Scientist: The target is a DUF4878 domain-containing protein from unclassified Anaerobiospirillum: MLSKFKTLCAGLIMAVTVVACGGGSTPEETAKNYIEAVVASDLEAVVATVNIPDESKREDIKGKLGMLIASFQDKIQKNEGFDKYEIKDVVIKDNEATLTVISTFKNGETNSDDLRLIKVDGKWLINLKRKSSGLFDTRNSAPMEPPAPVEDPQ

The starting minibinder is: DDDDDFVVYYPNNLFPPNSTGTKKVDGYTLKWKMEELKDGRVLAEFYQYDSNGKLVSYWYAYYYYDQ

Structure prediction before any mutation:
């Protein structure tokens, strides 16, 4: 059993006590793991920072997280490289949190990523469940109408 | 049920209107296409291809440009 060191997350004790899995003891630690994984283009590490309570959704969520990484990697390339990140505006209420990750690229451009997190079994994970009213209200991409062909549905 | 939906939240500036892009991540080729419509909505189309070039996922969304 323990000789299967290459099994991710589950093998932490077998190798070294390194927090290589995504969930941290604070929302900030999880956000750090997330942005560092995005910058590294490490899809499995990004997925590890996300709460996926319904395993039937894992492939769909993973694909959508891959698309997020793809866009961020393209932005890194177009802005001469990644420079640094800062985590700010941390708000914690009960087992939920929000924060902002500000990324700076080498040409001075920035990217702002607002994250919602939820505490599950003592670990903070990124919360992808659709936000109801509460912590904050933002405009976000969401289907408003059925899919349309390349023509508009007027 | 709207409370049970899972949404990968995309930051505003990752997918600007009228933009396109392609990038490889974890052996996938991922393509996005954003089209601003006459009524002010943005049609976002997302394509995921495997390492053999086969389309293995497609999704789309309409969203409002942040105003």
């Amino acid at each position: 059993m323990l000789s299967k060191f290459k099994t991710l997350c589950a093998g932490l004790i077998m190798a070294v006590t390194v927090v290589a899995c995504g969930g941290g003891s604070t929302p900030e630690e999880t956000a750090k793991n997330y942005i560092e994984a995005v910058v590294a283009s490490d899809l499995e590490a990004v997925v590890a920072t996300v709460n996926i309570p319904d395993e039937s959704k894992r492939e769909d969520i993973k694909g959508k997280l891959g698309m997020l990484i793809a866009s961020f990697q393209d932005k890194i390339q177009k802005n001469e490289g990644f420079d640094k990140y800062e985590i700010k505006d941390v708000v914690i209420k009960d087992n939920e949190a929000t924060l902002t990750v500000i990324s700076t690229f080498k040409n001075g451009e920035t990217n702002s990523d607002d994250l919602r997190l939820i505490k599950v079994d003592g670990k903070w994970l990124i919360n992808l469940k659709r936000k109801s009213s509460g912590l904050f209200d933002t405009r976000n991409s969401a289907p408003m109408e059925p899919p349309a062909p390349v023509e508009d549905p007027q | 049920d709207d409370d049970d939906d899972f949404v990968v939240y995309y930051p505003n500036n990752l997918f600007p209107p009228n933009s396109t892009g392609t990038k490889k991540v974890d052996g996938y080729t991922l393509k996005w296409k954003m089209e601003e419509l006459k009524d002010g909505r943005v049609l976002a189309e997302f394509y995921q291809y495997d390492s053999n070039g086969k389309l293995v996922s497609y999704w789309y969304a309409y969203y409002y440009y942040d105003q």

Colleague: Every structure and outcome here comes from computational prediction, with nothing measured in an assay.

Scientist: How does a binder variant with leucine 30 to tyrosine and phenylalanine 46 to glutamine rank against its parent, the starting design?

Colleague: Far below it in predicted binding, with no reliable pose. Both original side chains lie against target Met67, and Leu30 also covers target Gly66 and Ala70. Polar glutamine may suit this greasy helix face poorly, but the replacements aren't separated.

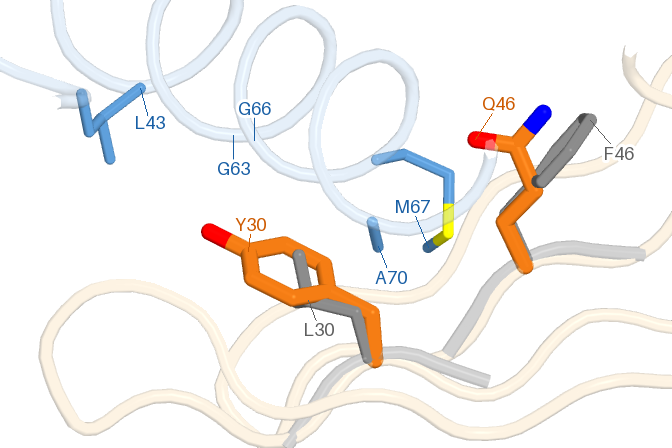
Leucine 30 to tyrosine and phenylalanine 46 to glutamine, overlaid on the parent's pose near target Met67 and Ala70, with old side chains gray, new ones orange and target residues blue. Dashes in these pictures mark polar contacts in a single prediction; some don't hold up in repeat predictions, and the text doesn't count them.

Scientist: Would phenylalanine 6 to tyrosine with lysine 23 to arginine help or hurt?

Colleague: Help, by prediction, so this becomes the parent. In the binder's opening loop, Tyr6 keeps target Pro53, Leu128 and Lys129 as neighbours, trading Ile61 for Lys57. On the first strand, Arg23 retains the hydrogen bond to target Gln77 and adds a salt bridge to Asp74. Either replacement could account for the gain.

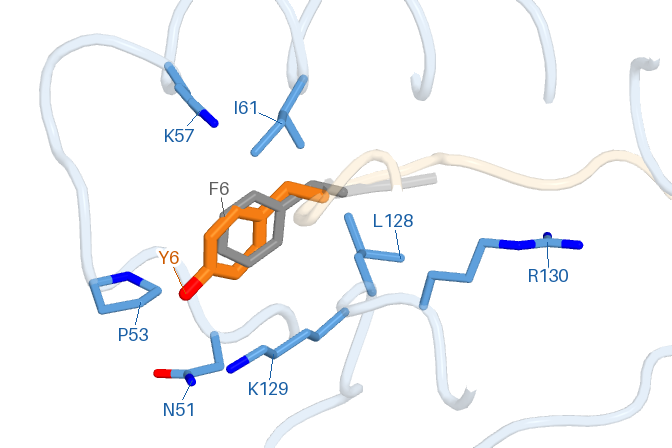
Phenylalanine 6 to tyrosine, with target Pro53, Lys57, Ile61, Leu128 and Lys129.

Scientist: Does tyrosine 10 to asparagine with asparagine 12 to aspartate outperform that parent?

Colleague: No, it is predicted to underperform badly, and its placement is uncertain. Binder Tyr10 hydrogen-bonds to the backbone of target Lys64 and rests against Met67 and Leu68, whereas binder Asn12 only grazes the target. Losing the ring seems the likelier cause.

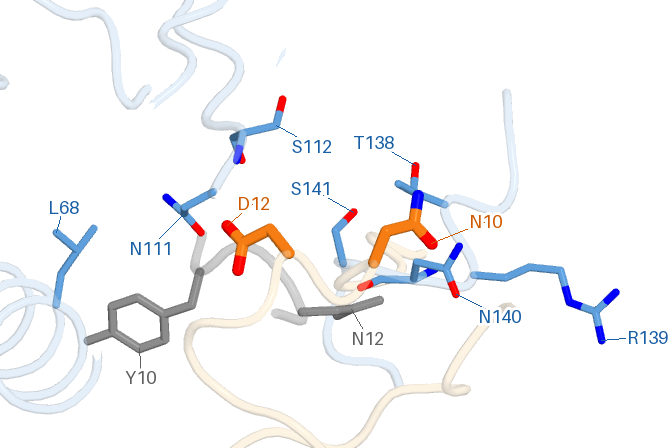
Tyrosine 10 to asparagine and asparagine 12 to aspartate, overlaid on the parent's pose near target Leu68 and Ser141.

Scientist: Following leucine 14 to valine and alanine 61 to leucine, how does the binder compare?

Colleague: It is expected to bind much worse, in a shifted pose. Binder Leu14 reaches target Phe72, and its backbone hydrogen-bonds to Ser71. Valine loses both interactions, touching target Ser71 and Lys75, perhaps because it is shorter. Binder position 61 has no lasting target contact either way, though it could affect the fold.

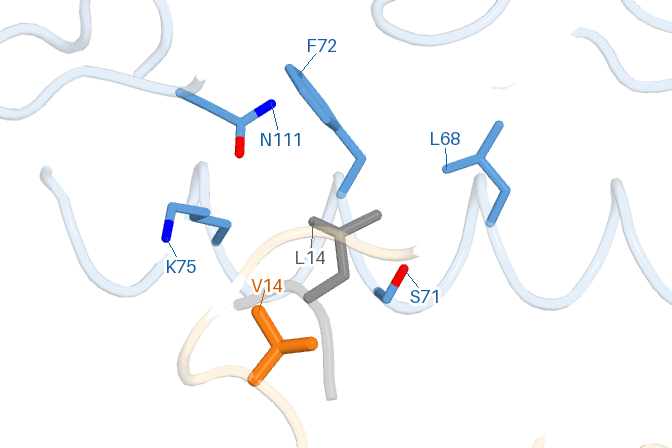
Leucine 14 to valine, with target Ser71, Phe72 and Lys75.

Scientist: Where does tyrosine 9 to aspartate, leucine 14 to phenylalanine and phenylalanine 15 to glycine rank?

Colleague: Far below the parent, and the predicted pose is different. Binder position 9 leaves target Ala142, Gly15 gives up target Met67 and Ser71, and Phe14 lands on Met67 and Ala70, away from Phe72. Stripping rings from this loop plausibly unseats it.

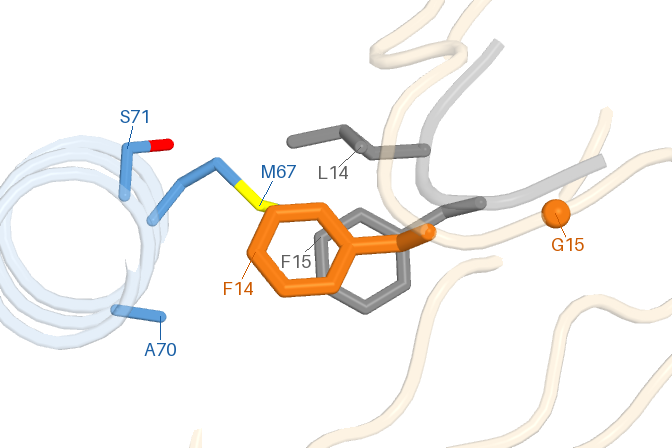
Leucine 14 to phenylalanine and phenylalanine 15 to glycine near target Met67, Ala70 and Ser71, with the old binder overlaid on the new pose.

Scientist: Would phenylalanine 15 to tyrosine, arginine 23 to methionine and tyrosine 58 to glycine help or hurt?

Colleague: Hurt severely, the prediction says, leaving no trustworthy pose. Methionine cannot reproduce binder Arg23's salt bridge to target Asp74, and Tyr15 adds a hydroxyl to a ring that lay against target Met67. Binder Tyr58 has no steady target partner, but glycine could weaken its strand.

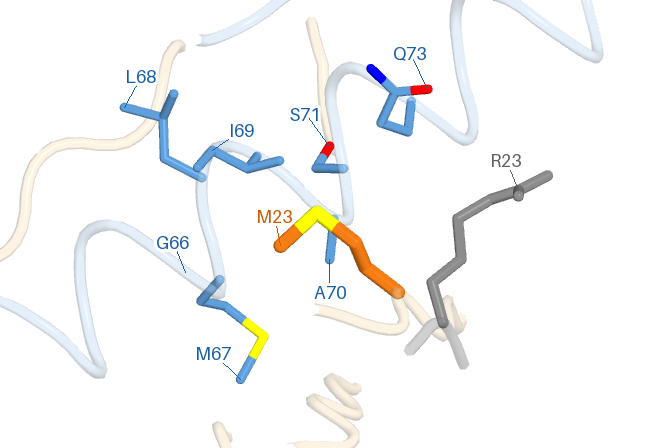
Arginine 23 to methionine, overlaid on the parent's pose near target Ala70 and Gln73.

Scientist: Does proline 11 to glutamate with lysine 31 to glutamate beat the parent?

Colleague: No, computed binding falls sharply. Binder Pro11 sits against target Asp113, so glutamate brings like charges together and probably loosens the loop. The pose moves, and binder Asp5 loses its backbone hydrogen bond to target Arg130. Binder position 31 merely brushes target Met67 in both designs.

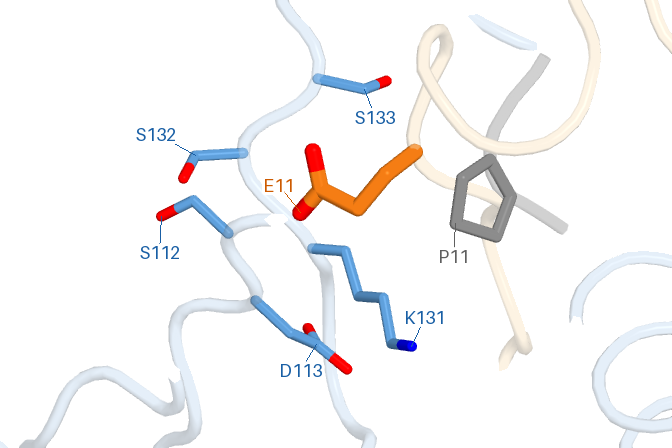
Proline 11 to glutamate, with target Ser112, Asp113 and Lys131.

Scientist: How does the binder compare after tyrosine 47 to leucine and tyrosine 49 to arginine?

Colleague: It is modelled as binding far worse, without a dependable pose. These third-strand tyrosines have little or no contact with the target, so the contacts don't explain it. They may support the binder's own sheet.

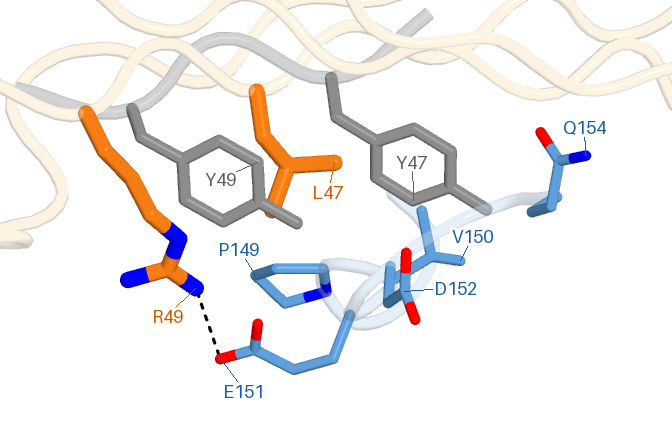
Tyrosine 47 to leucine and tyrosine 49 to arginine, with target Pro149, Glu151 and Asp152.

Scientist: How does leucine 30 to tyrosine with glutamate 45 to arginine rank?

Colleague: Above the parent in predicted binding, so both carry forward. Binder Tyr30 covers target Gly66, Met67 and Ala70 as leucine did, which makes glutamine 46 the stronger suspect in the first variant. Arg45 newly skims the target's tail around Pro147. The pose shifts, and binder Arg23 loses its salt bridge, so the contacts offer no clear reason for the gain.

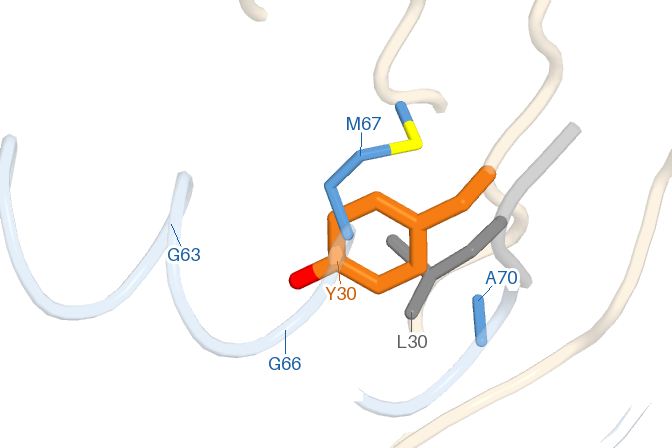
Leucine 30 to tyrosine, with target Gly66, Met67 and Ala70.

Scientist: Would proline 11 to leucine, tyrosine 47 to tryptophan and tyrosine 49 to leucine help or hurt?

Colleague: Hurt greatly, by prediction. Binder Leu11 abandons target Asp113 for Met67 and Leu68, Trp47 moves from target Pro149 to Pro153, and Leu49 loses a faint tail contact. The opening loop's backbone hydrogen bonds to target Leu128 and Arg130 disappear. As with glutamate, removing proline may let that loop slip.

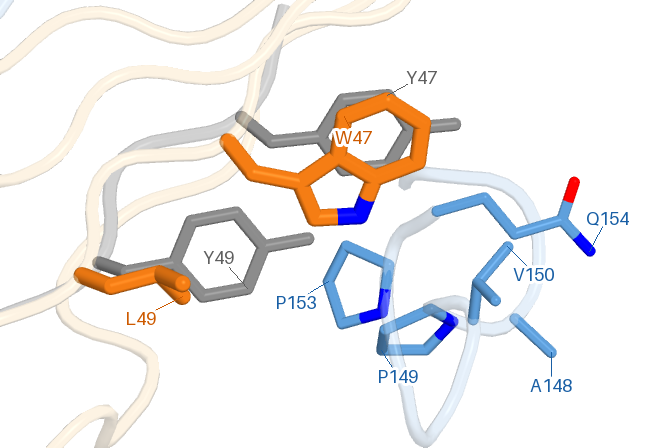
Tyrosine 47 to tryptophan and tyrosine 49 to leucine, with target Pro149 and Pro153.

Scientist: Does tyrosine 6 to isoleucine, valine 25 to proline and arginine 45 to phenylalanine outperform the parent?

Colleague: No, it is predicted to be far weaker and cannot be placed reliably. Ile6 removes the ring from beside target Pro53, Leu128 and Lys129. Proline could distort the strand where binder Val25 meets target Ile69 and Ala70, and Phe45 removes a charge near the tail. Any might contribute.

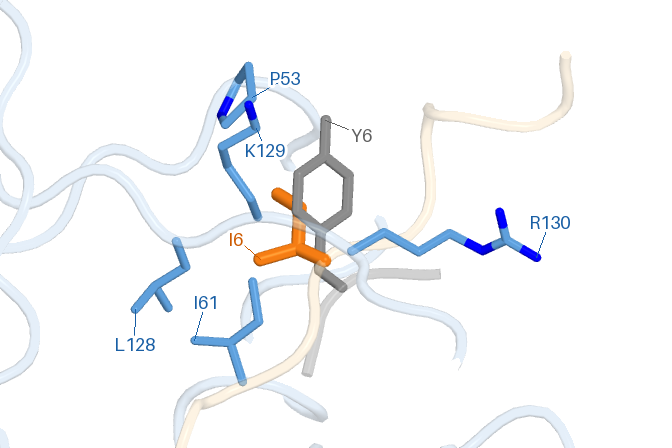
Tyrosine 6 to isoleucine, with target Pro53, Leu128 and Lys129.

Scientist: What follows from tryptophan 32 to phenylalanine, tyrosine 58 to leucine and tyrosine 62 to phenylalanine?

Colleague: Much poorer predicted binding, with a displaced pose. Binder Trp32 spans target Met67, Ala70, Ser71 and Asp74, while the smaller phenylalanine keeps only Met67, which may matter most. However, Leu58 also loses a hydrogen bond to the backbone of target Pro147. Binder position 62 stays peripheral.

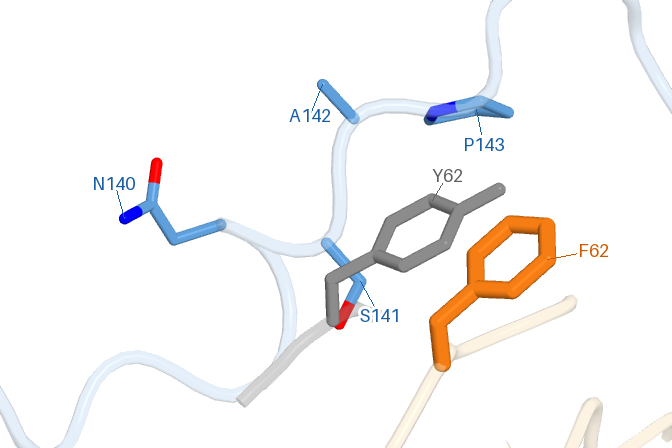
Tyrosine 62 to phenylalanine, with target Asn140, Ser141 and Ala142.

Scientist: Where does arginine 23 to lysine with tyrosine 30 to leucine rank?

Colleague: Level with the parent in predicted binding, so the parent stays. Binder Lys23 still hydrogen-bonds to target Gln77, and Leu30 covers the same helix patch as tyrosine. Since these restore starting residues, the earlier gains may owe more to binder Tyr6 and Arg45, though neither is tested alone.

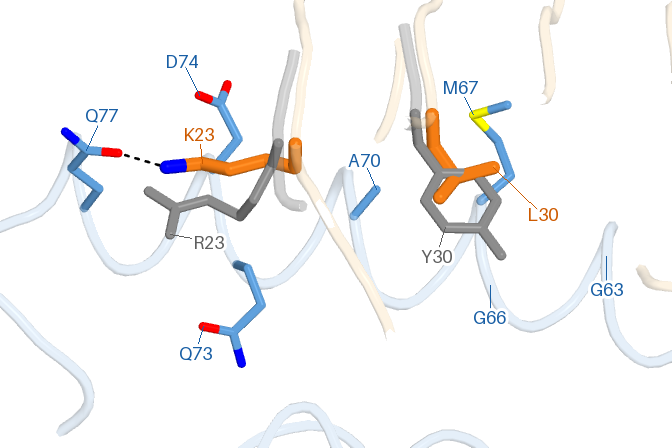
Arginine 23 to lysine and tyrosine 30 to leucine, with target Met67, Ala70, Asp74 and Gln77.

Scientist: Would valine 7 to phenylalanine, tyrosine 10 to leucine and asparagine 13 to phenylalanine help or hurt?

Colleague: They are expected to hurt. The pose shifts, and backbone links vanish between binder position 7 and target Leu128, and binder position 13 and target Lys75. Binder Leu10 loses the bond to target Lys64 and only grazes Leu68 and Leu135. Hydrophobic bulk apparently cannot substitute for those hydrogen bonds.

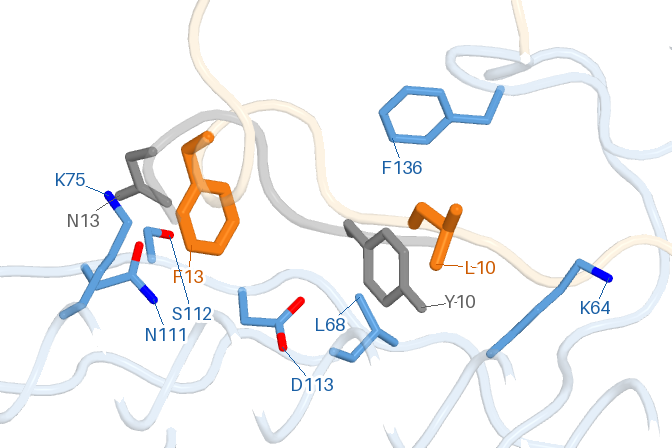
Asparagine 13 to phenylalanine and tyrosine 10 to leucine, with target Lys64, Leu68, Lys75 and Asn111.

Scientist: Does arginine 23 to phenylalanine, valine 25 to aspartate and tyrosine 47 to leucine beat the parent?

Colleague: No, it trails far behind in the prediction and docks differently. Binder Phe23 leaves target Gln77 for the region around Gly63, and Leu47 leaves target Pro149. Binder Asp25 forms a salt bridge with target Lys64 but forfeits Ile69 and Ala70, a nonpolar patch that probably disfavors charge.

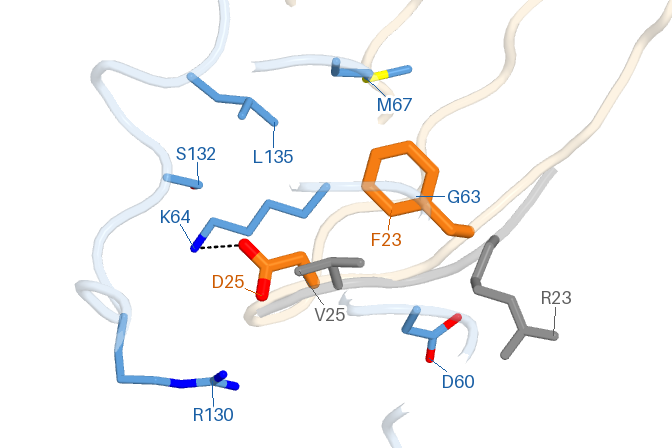
Arginine 23 to phenylalanine and valine 25 to aspartate near target Gly63, Lys64 and Met67, with the old binder overlaid on the new pose.

Scientist: After asparagine 13 to aspartate, leucine 43 to lysine and asparagine 52 to aspartate, how does the binder compare?

Colleague: It is predicted to bind better and becomes the parent. Binder Asp13 keeps target Lys75 and Asn111 as partners and adds a hydrogen bond to the backbone of Ser112, while binder Leu14 regains its bond to target Ser71. Lys43 gives up target Pro147, and Asp52 has no steady partner. Asp13 is the likeliest contributor, though it isn't isolated.

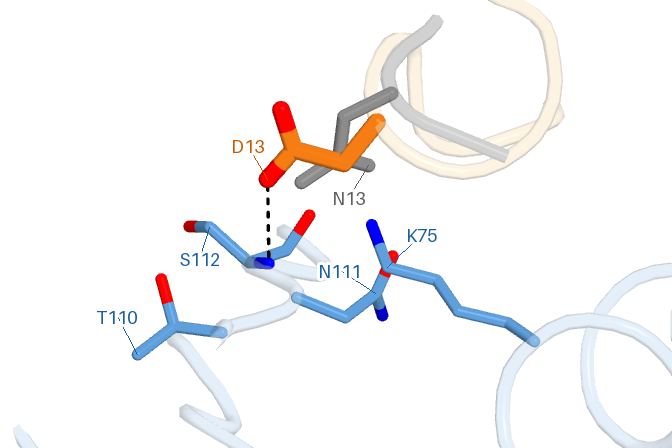
Asparagine 13 to aspartate, with target Lys75, Asn111 and Ser112.

Scientist: Which design is best overall?

Colleague: That one, with predicted binding far above the start and a confidently modelled interface. It carries Tyr6, Asp13, Arg23, Tyr30, Lys43, Arg45 and Asp52: DDDDDYVVYYPNDLFPPNSTGTRKVDGYTYKWKMEELKDGRVKARFYQYDSDGKLVSYWYAYYYYDQ

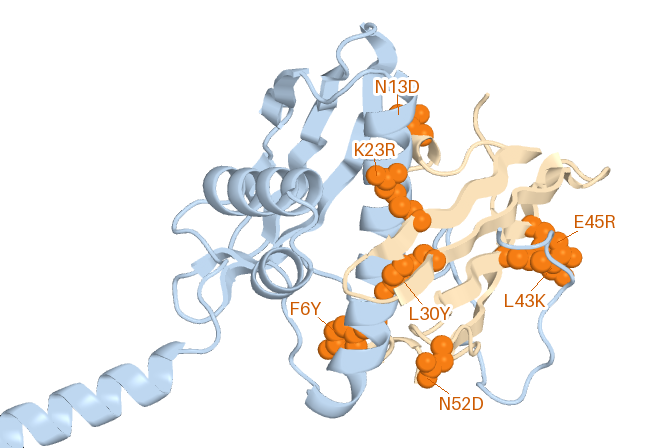
The final complex, with the target pale blue, the binder pale orange and side chains that differ from the start as orange spheres.

Scientist: What does this target want from a binder?

Colleague: The predictions favor broad, largely nonpolar cover of the target helix around Met67 and Ala70. On the binder's sheet, that means Val25, leucine or tyrosine at 30, a large ring at 32, Phe46 and Trp59, with lysine or arginine at 23 reaching target Gln77.

In the binder's loop, they favor an aromatic at 6, backbone hydrogen bonds from positions 5 and 7 to target Arg130 and Leu128, and Tyr10 bonding to target Lys64. Pro11, a small polar residue such as aspartate at 13, Leu14 reaching target Phe72, and Phe15 complete it.

They disfavor shrinking those anchors, putting acid beside target Asp113 or Ile69, introducing proline or glycine into strands, and replacing sheet tyrosines just because they make little target contact. Every variant combines replacements, so each single-position preference remains an inference.